# Nanobody variants against a bacterial multi-ubiquitin domain protein

The target was a bacterial multi-ubiquitin domain-containing protein, or possibly one domain of it. Its site combined the N-terminal tail, strands joined by a charged loop, and one face of a helix.

Target sequence: MSAQPEQHNTSDNTARGNHPREMTIVINARERTVTDKELTFEQLVAMAYPSAPTGENVMFTISFRRGHGNKPEGSLLTGETVKIKDGMVFVVSATDKS

Starting nanobody: EVQLVESGGGLVQPGGSLRLSCAASGFIFSYYRMSWVRQAPGKGLEWVATINARSNEIDYVDSVKGRFTISRDNAKKSLYLQMNSLRAEDTAVYYCAKYGIGGSIMSYRGQGTLVTVSS

A model of the two together, with the target as the first chain:
């Protein structure tokens, strides 16, 4: 805990200025607030499994629904990004490859 | 542990330039949105600039647009702020700030580096 956490949120710890729009997405049945307009495969895995091992023996898959109108459903592969829309639903699954 | 260590502050005359650096450790730097925030004497924190993980979503508070440039080097786990055409109102302690994944909540900041713009 070398850096100070900002969870106290007093006025001297809370930045003021233009705030990006907050969106709510669902990852593995849990709501998450995000402001990034795109997320990578790797970011979504880290959100779903914050203590997941990064070893060679685990494969992750990502599917989504309630996406943007021209791609309302789909999957996401390693190295890809997806545009975020309020209300998107992600399923991130881990599979042991051994 | 998350560690954020700012450097590069100092005393500079109006119109001058400084480059701030932030060395990050204790987390996977390339996953997180980072920002610079500042606190002028006797004032609250002000958001200054933000950059997403891939450096393709960058924004600034209006008062610094065209003068400041945020950048990052994910291989060196470093965040930068190039400050040009400095003005007296830019005098502040500047903090490197880490957001939670997805960019939602500022979760940590460093101890800061002082920038004083004075003749």
């Amino acid at each position: 805990m070398s850096a100070q956490p900002e969870q106290h949120n007093t006025s001297d710890n809370t930045a003021r200025g233009n705030h990006p729009r907050e969106m709510t997405i669902v990852i593995n049945a849990r709501e998450r607030t995000v402001t990034d307009k795109e997320l990578t495969f790797e970011q979504l895995v880290a959100m779903a499994y914050p203590s997941a091992p990064t070893g060679e023996n685990v494969m992750f898959t990502i599917s989504f629904r309630r996406g943007h109108g021209n791609k309302p459903e789909g999957s996401l592969l390693t190295g890809e990004t997806v545009k975020i829309k309020d209300g998107m639903v992600f399923v991130v699954s881990a599979t042991d490859k051994s | 542990e998350v560690q954020l260590v700012e450097s590069g502050g100092g005393l500079v005359q109006p119109g001058g330039s400084l480059r701030l650096s932030c060395a990050a450790s204790g987390f996977i730097f390339s996953y997180y949105r980072m920002s610079w925030v500042r606190q002028a004497p006797g004032k609250g924190l002000e958001w200054v600039a933000t950059i997403n993980a891939r450096s393709n979503e960058i924004d600034y508070v209006d008062s610094v647009k065209g003068r400041f440039t945020i950048s990052r080097d994910n291989a060196k786990k470093s965040l930068y702020l190039q400050m040009n055409s400095l003005r007296a109102e830019d005098t502040a302690v500047y903090y490197c700030a880490k957001y939670g994944i997805g960019g939602s909540i500022m979760s940590y900041r460093g101890q800061g580096t002082l920038v004083t713009v004075s003749s």

All structures were computed, and the binding outcomes came from a model's assessment of each interface, not from measurement. Numbering is sequential along each chain, with no antibody scheme. The baseline was the best design so far, initially the starting nanobody.

## Round 1: G102V

G102, in the binder's CDR3, made backbone-to-backbone hydrogen bonds with target T35 and D36. The G102V variant was expected to bind more weakly than the baseline. It had no reliable pose, perhaps because a branched side chain crowded this close approach.

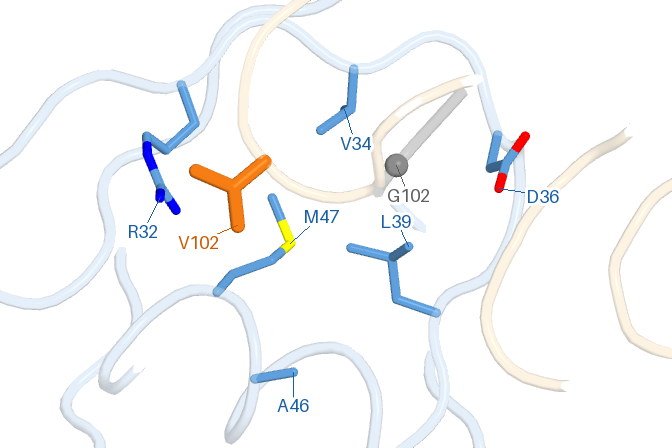
G102V overlaid on the baseline pose near target V34, D36 and L39, with the old residue gray, the new orange and target residues blue. Here and below, any dashes link polar atoms that lie close in one sampled model; the text goes by what most predictions agree on, which may be fewer bonds.

## Round 2: Y108P

CDR3 residue Y108 lay against A3, Q4 and P5 of the target's tail. With Y108P, predicted binding ended up worse. The binder could not be placed confidently; proline's rigid ring may have distorted the backbone running alongside the tail.

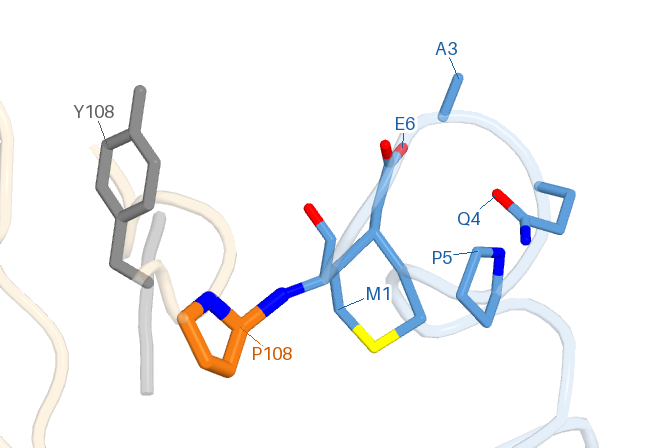
Y108P beside target A3, Q4 and P5.

## Round 3: R54K+G102H

In CDR2, R54 formed a salt bridge with target E38 and touched T81, while binder G102 bonded to the target backbone. In this model, the pair appeared to leave the binder worse at binding. No dependable pose emerged. Histidine's bulk was a plausible cause, though neither change was isolated.

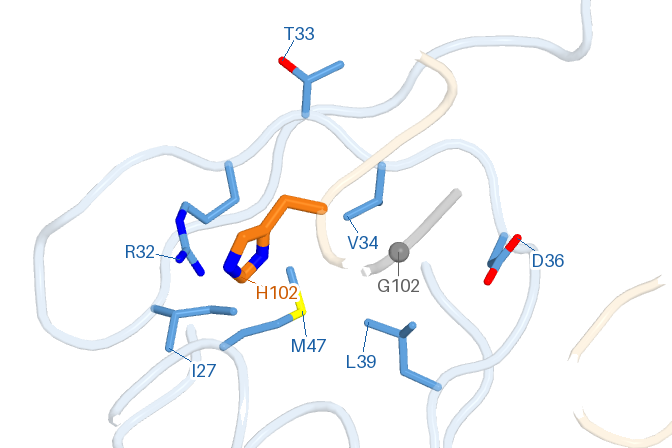
G102H overlaid on the baseline pose near target V34, D36 and M47.

## Round 4: E57A+Y108L

CDR2 residue E57 touched target K37 and hydrogen-bonded to its backbone, close to the like-charged D36. Binder Y108 rested on the tail. This variant was expected to bind less tightly than the baseline. Its placement was uncertain, so contacts could not show which change mattered.

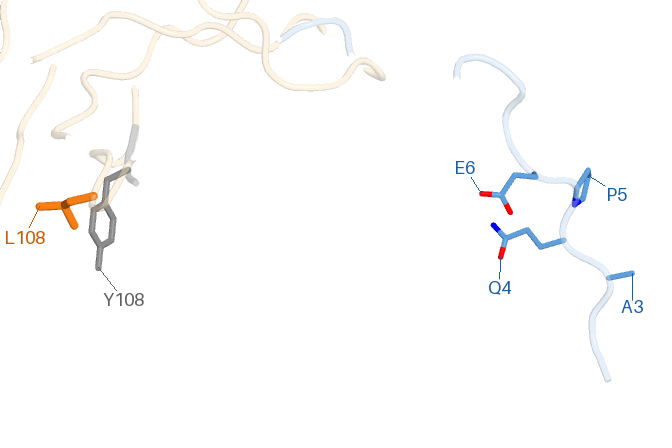
Y108L with target A3, Q4, P5 and E6.

## Round 5: A53S+G103A

A53 in CDR2 grazed target Q43, and the backbone of G103 in CDR3 hydrogen-bonded to target T35. With both changes, modelled binding ended up poorer. The pose was unresolved; position 103 may have needed glycine's backbone freedom, although A53S could have contributed.

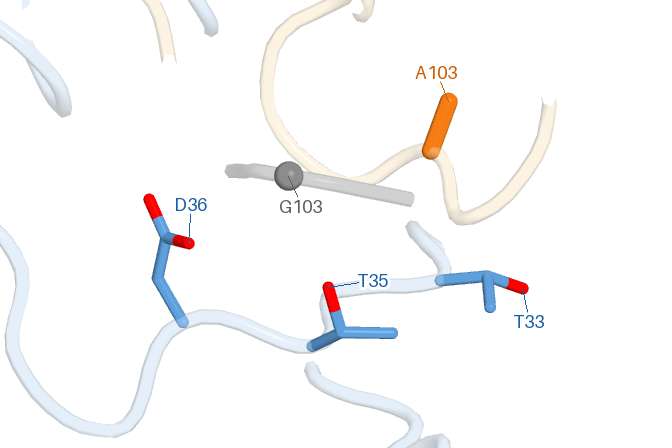
G103A overlaid on the baseline pose beside target T33, T35 and D36.

## Round 6: E57A+S107R

Binder E57 held target K37, and S107 in CDR3 paired backbones with target E6. In this model, the changes appeared to weaken binding. There was no trustworthy pose. Both E57A variants had now fallen short, hinting that the K37 contact helped, but each carried a second change.

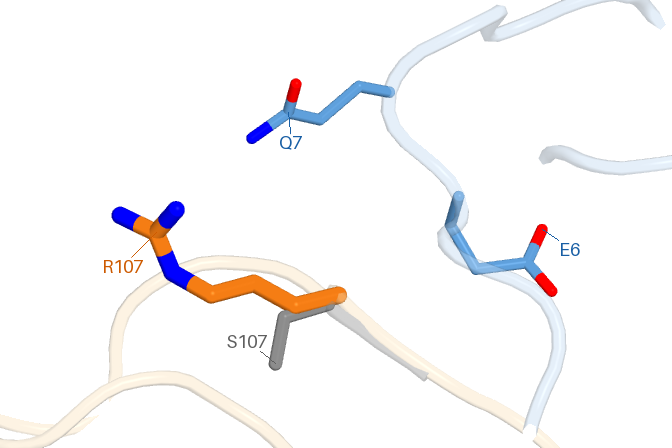
S107R overlaid on the baseline pose near target E6 and Q7.

## Round 7: R54K+Y108G

Binder R54 engaged target E38 and T81, while binder Y108 covered target A3 through P5. The variant was expected to bind about as tightly as the baseline, which stayed in place.

K54 only brushed target E38, T40 and T81, and G108 made no lasting contact. Binder V2 and S107 lost their backbone bonds to the tail, and binder Q3 left target S2. The contacts did not explain the tie, but neither original side chain seemed indispensable.

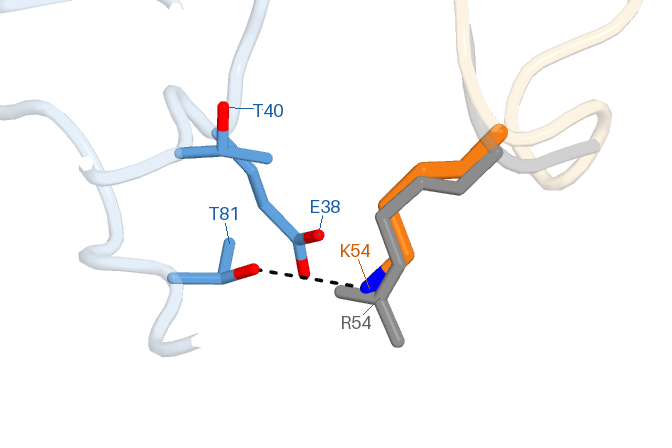
R54K with target E38, T40 and T81.

## Round 8: Y31F+G102A

Y31 in CDR1 sat against target helix residues E42 and A46, its backbone hydrogen-bonding to Q43. Binder G102 bonded to target T35 and D36. As for this pair, predicted binding ended up worse. The pose was unreliable; even a methyl group at 102 may have been too much, though losing the tyrosine hydroxyl could also have mattered.

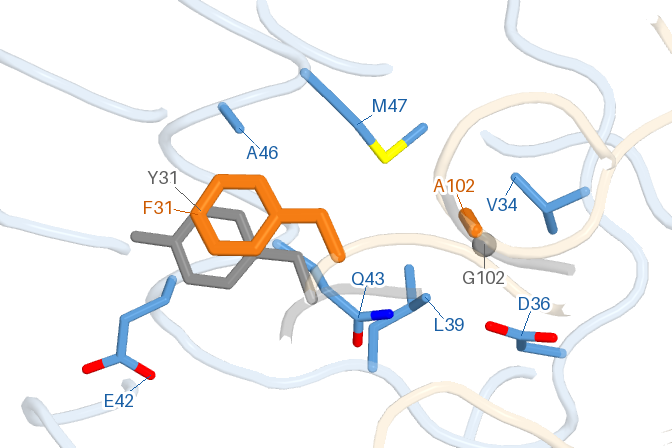
Y31F+G102A among target D36, E42, Q43 and A46.

## Round 9: G103S

Binder G103 reached target T35 through a backbone hydrogen bond. In this model, G103S appeared to leave the nanobody a poorer binder. No clear pose was found. Serine offers the same backbone bonding groups, so this lone change suggested that glycine's size or flexibility was what counted.

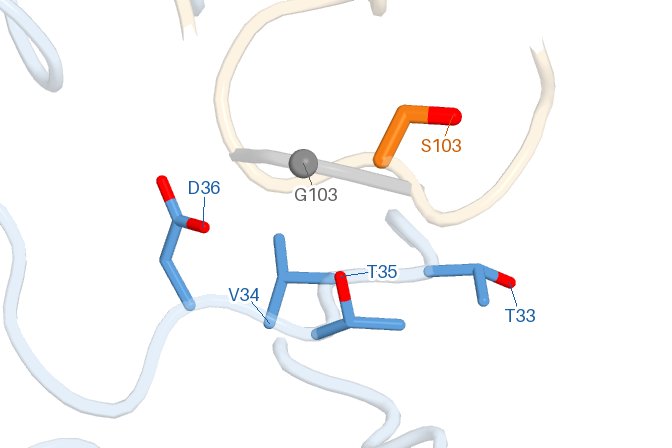
G103S overlaid on the baseline pose along target T33 through D36.

## Round 10: R33K+G103A

R33 in CDR1 formed a salt bridge with target D36, next to the T35 held by binder G103. Weaker binding than the baseline's was expected for this variant, whose placement was doubtful. Losing the glycine might have been enough, but lysine, though still positive, also has less reach than arginine.

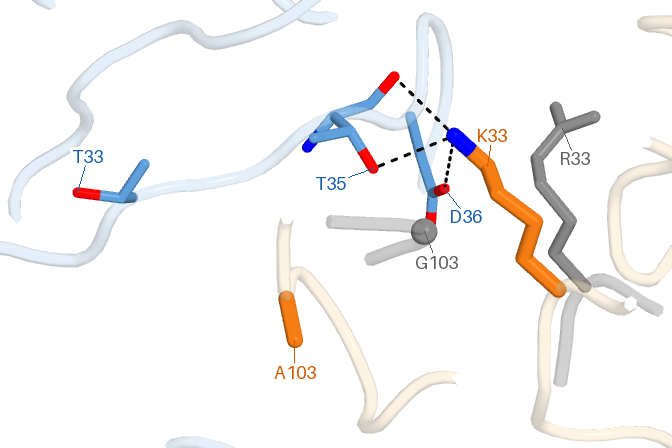
R33K+G103A beside target T33, T35 and D36.

## Round 11: Y31S+G102N

Binder Y31 leaned on the target helix, and binder G102 met the backbone of target T35 and D36. With these changes, computed binding ended up worse. No pose was convincing. Lost aromatic packing at 31 and crowding at 102 were both possible causes.

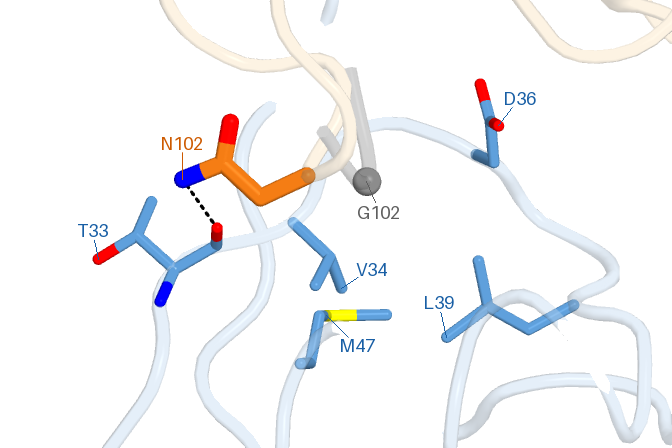
G102N near target V34, D36, L39 and M47.

## Round 12: E57Y+G102N

Binder E57 contacted target K37, just beyond the backbone held by binder G102. In this model, the pair appeared to reduce binding. The pose was indeterminate. Any benefit from removing a negative charge near target D36 may have been outweighed by adding a side chain at 102.

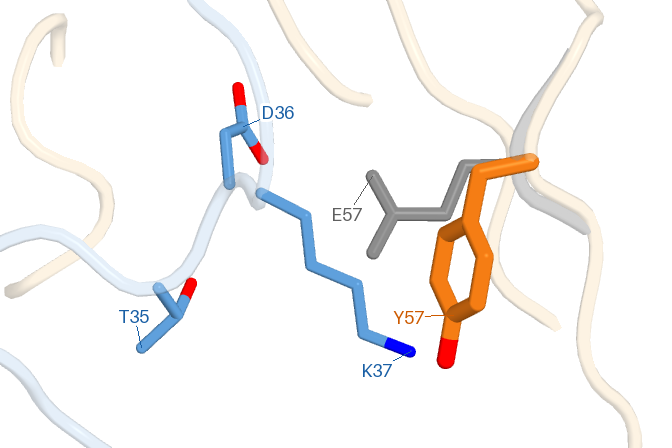
E57Y overlaid on the baseline pose beside target T35, D36 and K37.

## Round 13: I101L

I101 in CDR3 packed against Q43 and M47 of the target helix. The I101L variant was expected to bind far more tightly, and it became the baseline.

L101 kept the contact with target M47 and traded Q43 for A46. Leucine is the same size as isoleucine but branches one carbon farther from the backbone. That shape probably fitted the nonpolar patch formed by alanine and methionine more closely.

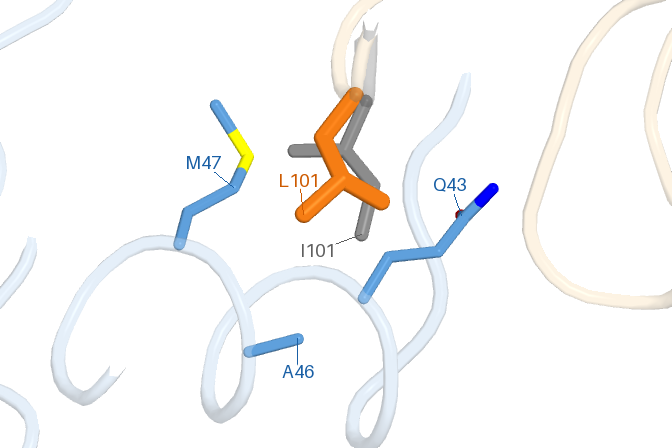
I101L with target Q43, A46 and M47.

## Round 14: N56T+G100N

N56 in CDR2 hydrogen-bonded to target E38, whereas G100 in CDR3 had no consistent target contact. With N56T+G100N, predicted binding ended up better, and both changes joined I101L in the baseline.

T56 retained the bond to E38, a role that suits a hydroxyl, and N100 likewise lacked a regular target partner. These contacts did not explain the gain, and neither change could be credited alone.

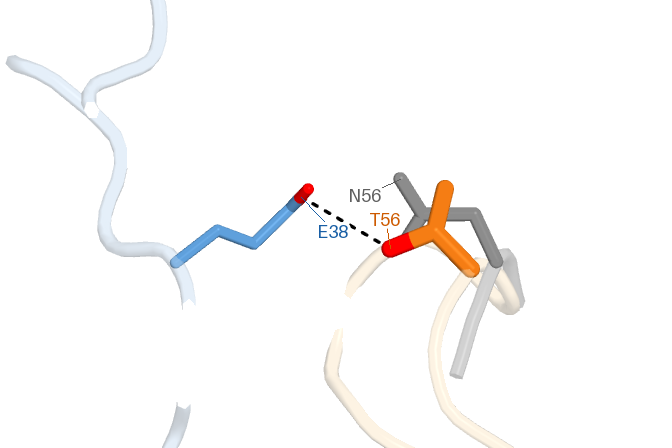
N56T beside target E38.

## Round 15: N52Y+M106H

N52 in CDR2 skimmed target E38, and M106 in CDR3 lightly touched target E6, Q7 and N13. In this model, the pair appeared to leave the binder far worse at binding. No credible pose remained. A bulky ring may not have fitted at one or both positions, however light the original contacts.

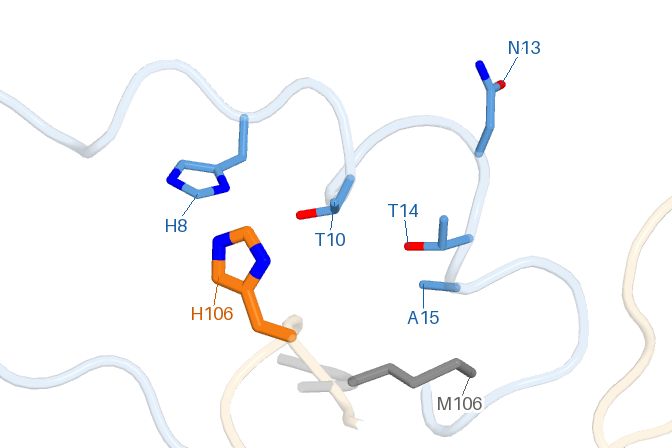
M106H near target H8, T10 and N13.

## Round 16: R54L+M106I

Binder R54 formed its salt bridge with target E38 and lay against T40 and T81, while binder M106 grazed the tail. This variant was expected to bind more weakly than the baseline.

L54 kept only target T40, and I106 brushed target T10. The pose shifted, and binder V2 lost its backbone bond to target A3. Since lysine had been tolerated at 54, losing the positive charge near E38 was a possible cause, although M106I could not be excluded.

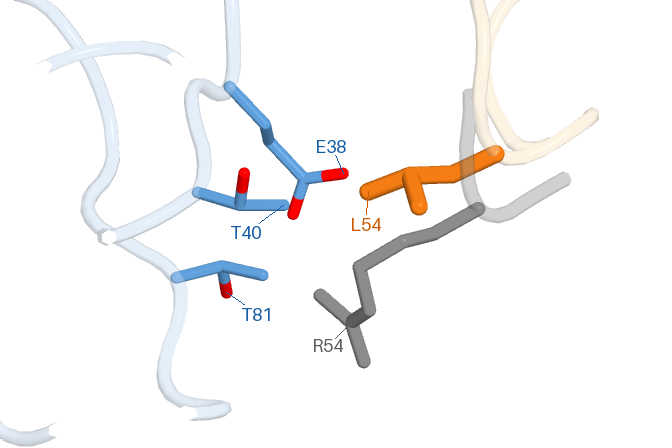
R54L with target E38, T40 and T81.

## Round 17: A53H+E57D

Binder A53 just reached target Q43, and binder E57 touched target K37 and bonded to its backbone. As for A53H+E57D, modelled binding ended up far worse, leaving the baseline unchanged.

H53 packed against target E38 and Q43 and hydrogen-bonded to the latter. D57 formed a salt bridge with target K37 in place of the earlier contacts, and binder R54 lost target T81. The new bonds may have come at the cost of CDR2's overall fit, but the contacts did not account for so large a drop.

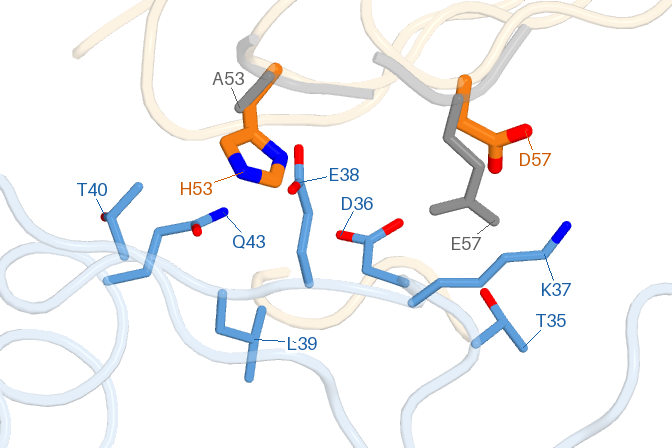
A53H+E57D among target K37, E38 and Q43.

## The final design: N56T+G100N+I101L

The best design carried these three changes and was predicted to bind far better than the start, with moderate confidence in its modelled interface.

Final sequence: EVQLVESGGGLVQPGGSLRLSCAASGFIFSYYRMSWVRQAPGKGLEWVATINARSTEIDYVDSVKGRFTISRDNAKKSLYLQMNSLRAEDTAVYYCAKYNLGGSIMSYRGQGTLVTVSS

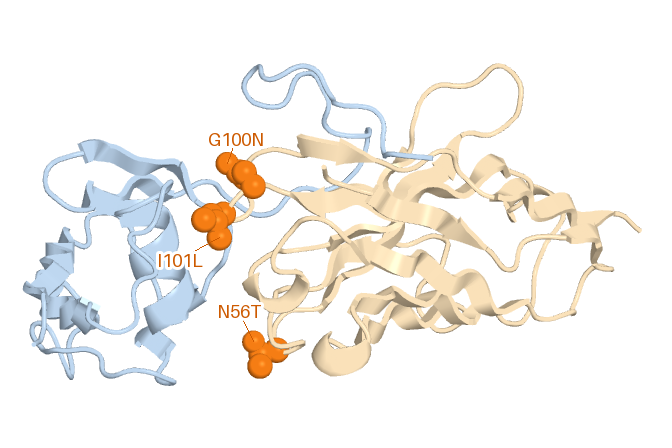
The whole final complex, with the target pale blue, the binder pale orange and side chains that differ from the start as orange spheres.

## What this target wants from a binder

The predictions favored a CDR3 with leucine at 101 against target A46 and M47, followed by glycines at 102 and 103 bonding through their backbones to the target's T35–D36 segment. Every variant that replaced either glycine fared worse, including a single change at each.

Around that core, the favored design placed aromatic Y31 on the helix and positive R33 and R54 opposite target D36 and E38. Binder E57 held target K37, and binder T56, favored together with N100, hydrogen-bonded to target E38. The target's tail paired with the backbones of binder V2, L45, W47, S107 and R109, although some tail contacts appeared dispensable.

Beyond side chains at 102 and 103, the predictions disfavored proline at 108. Replacing E57, putting leucine at 54 and adding rings at 52, 53 or 106 also fared poorly, though only paired changes tested these. Overall, they favored close backbone contact and a well-shaped nonpolar side chain on the helix over added bulk.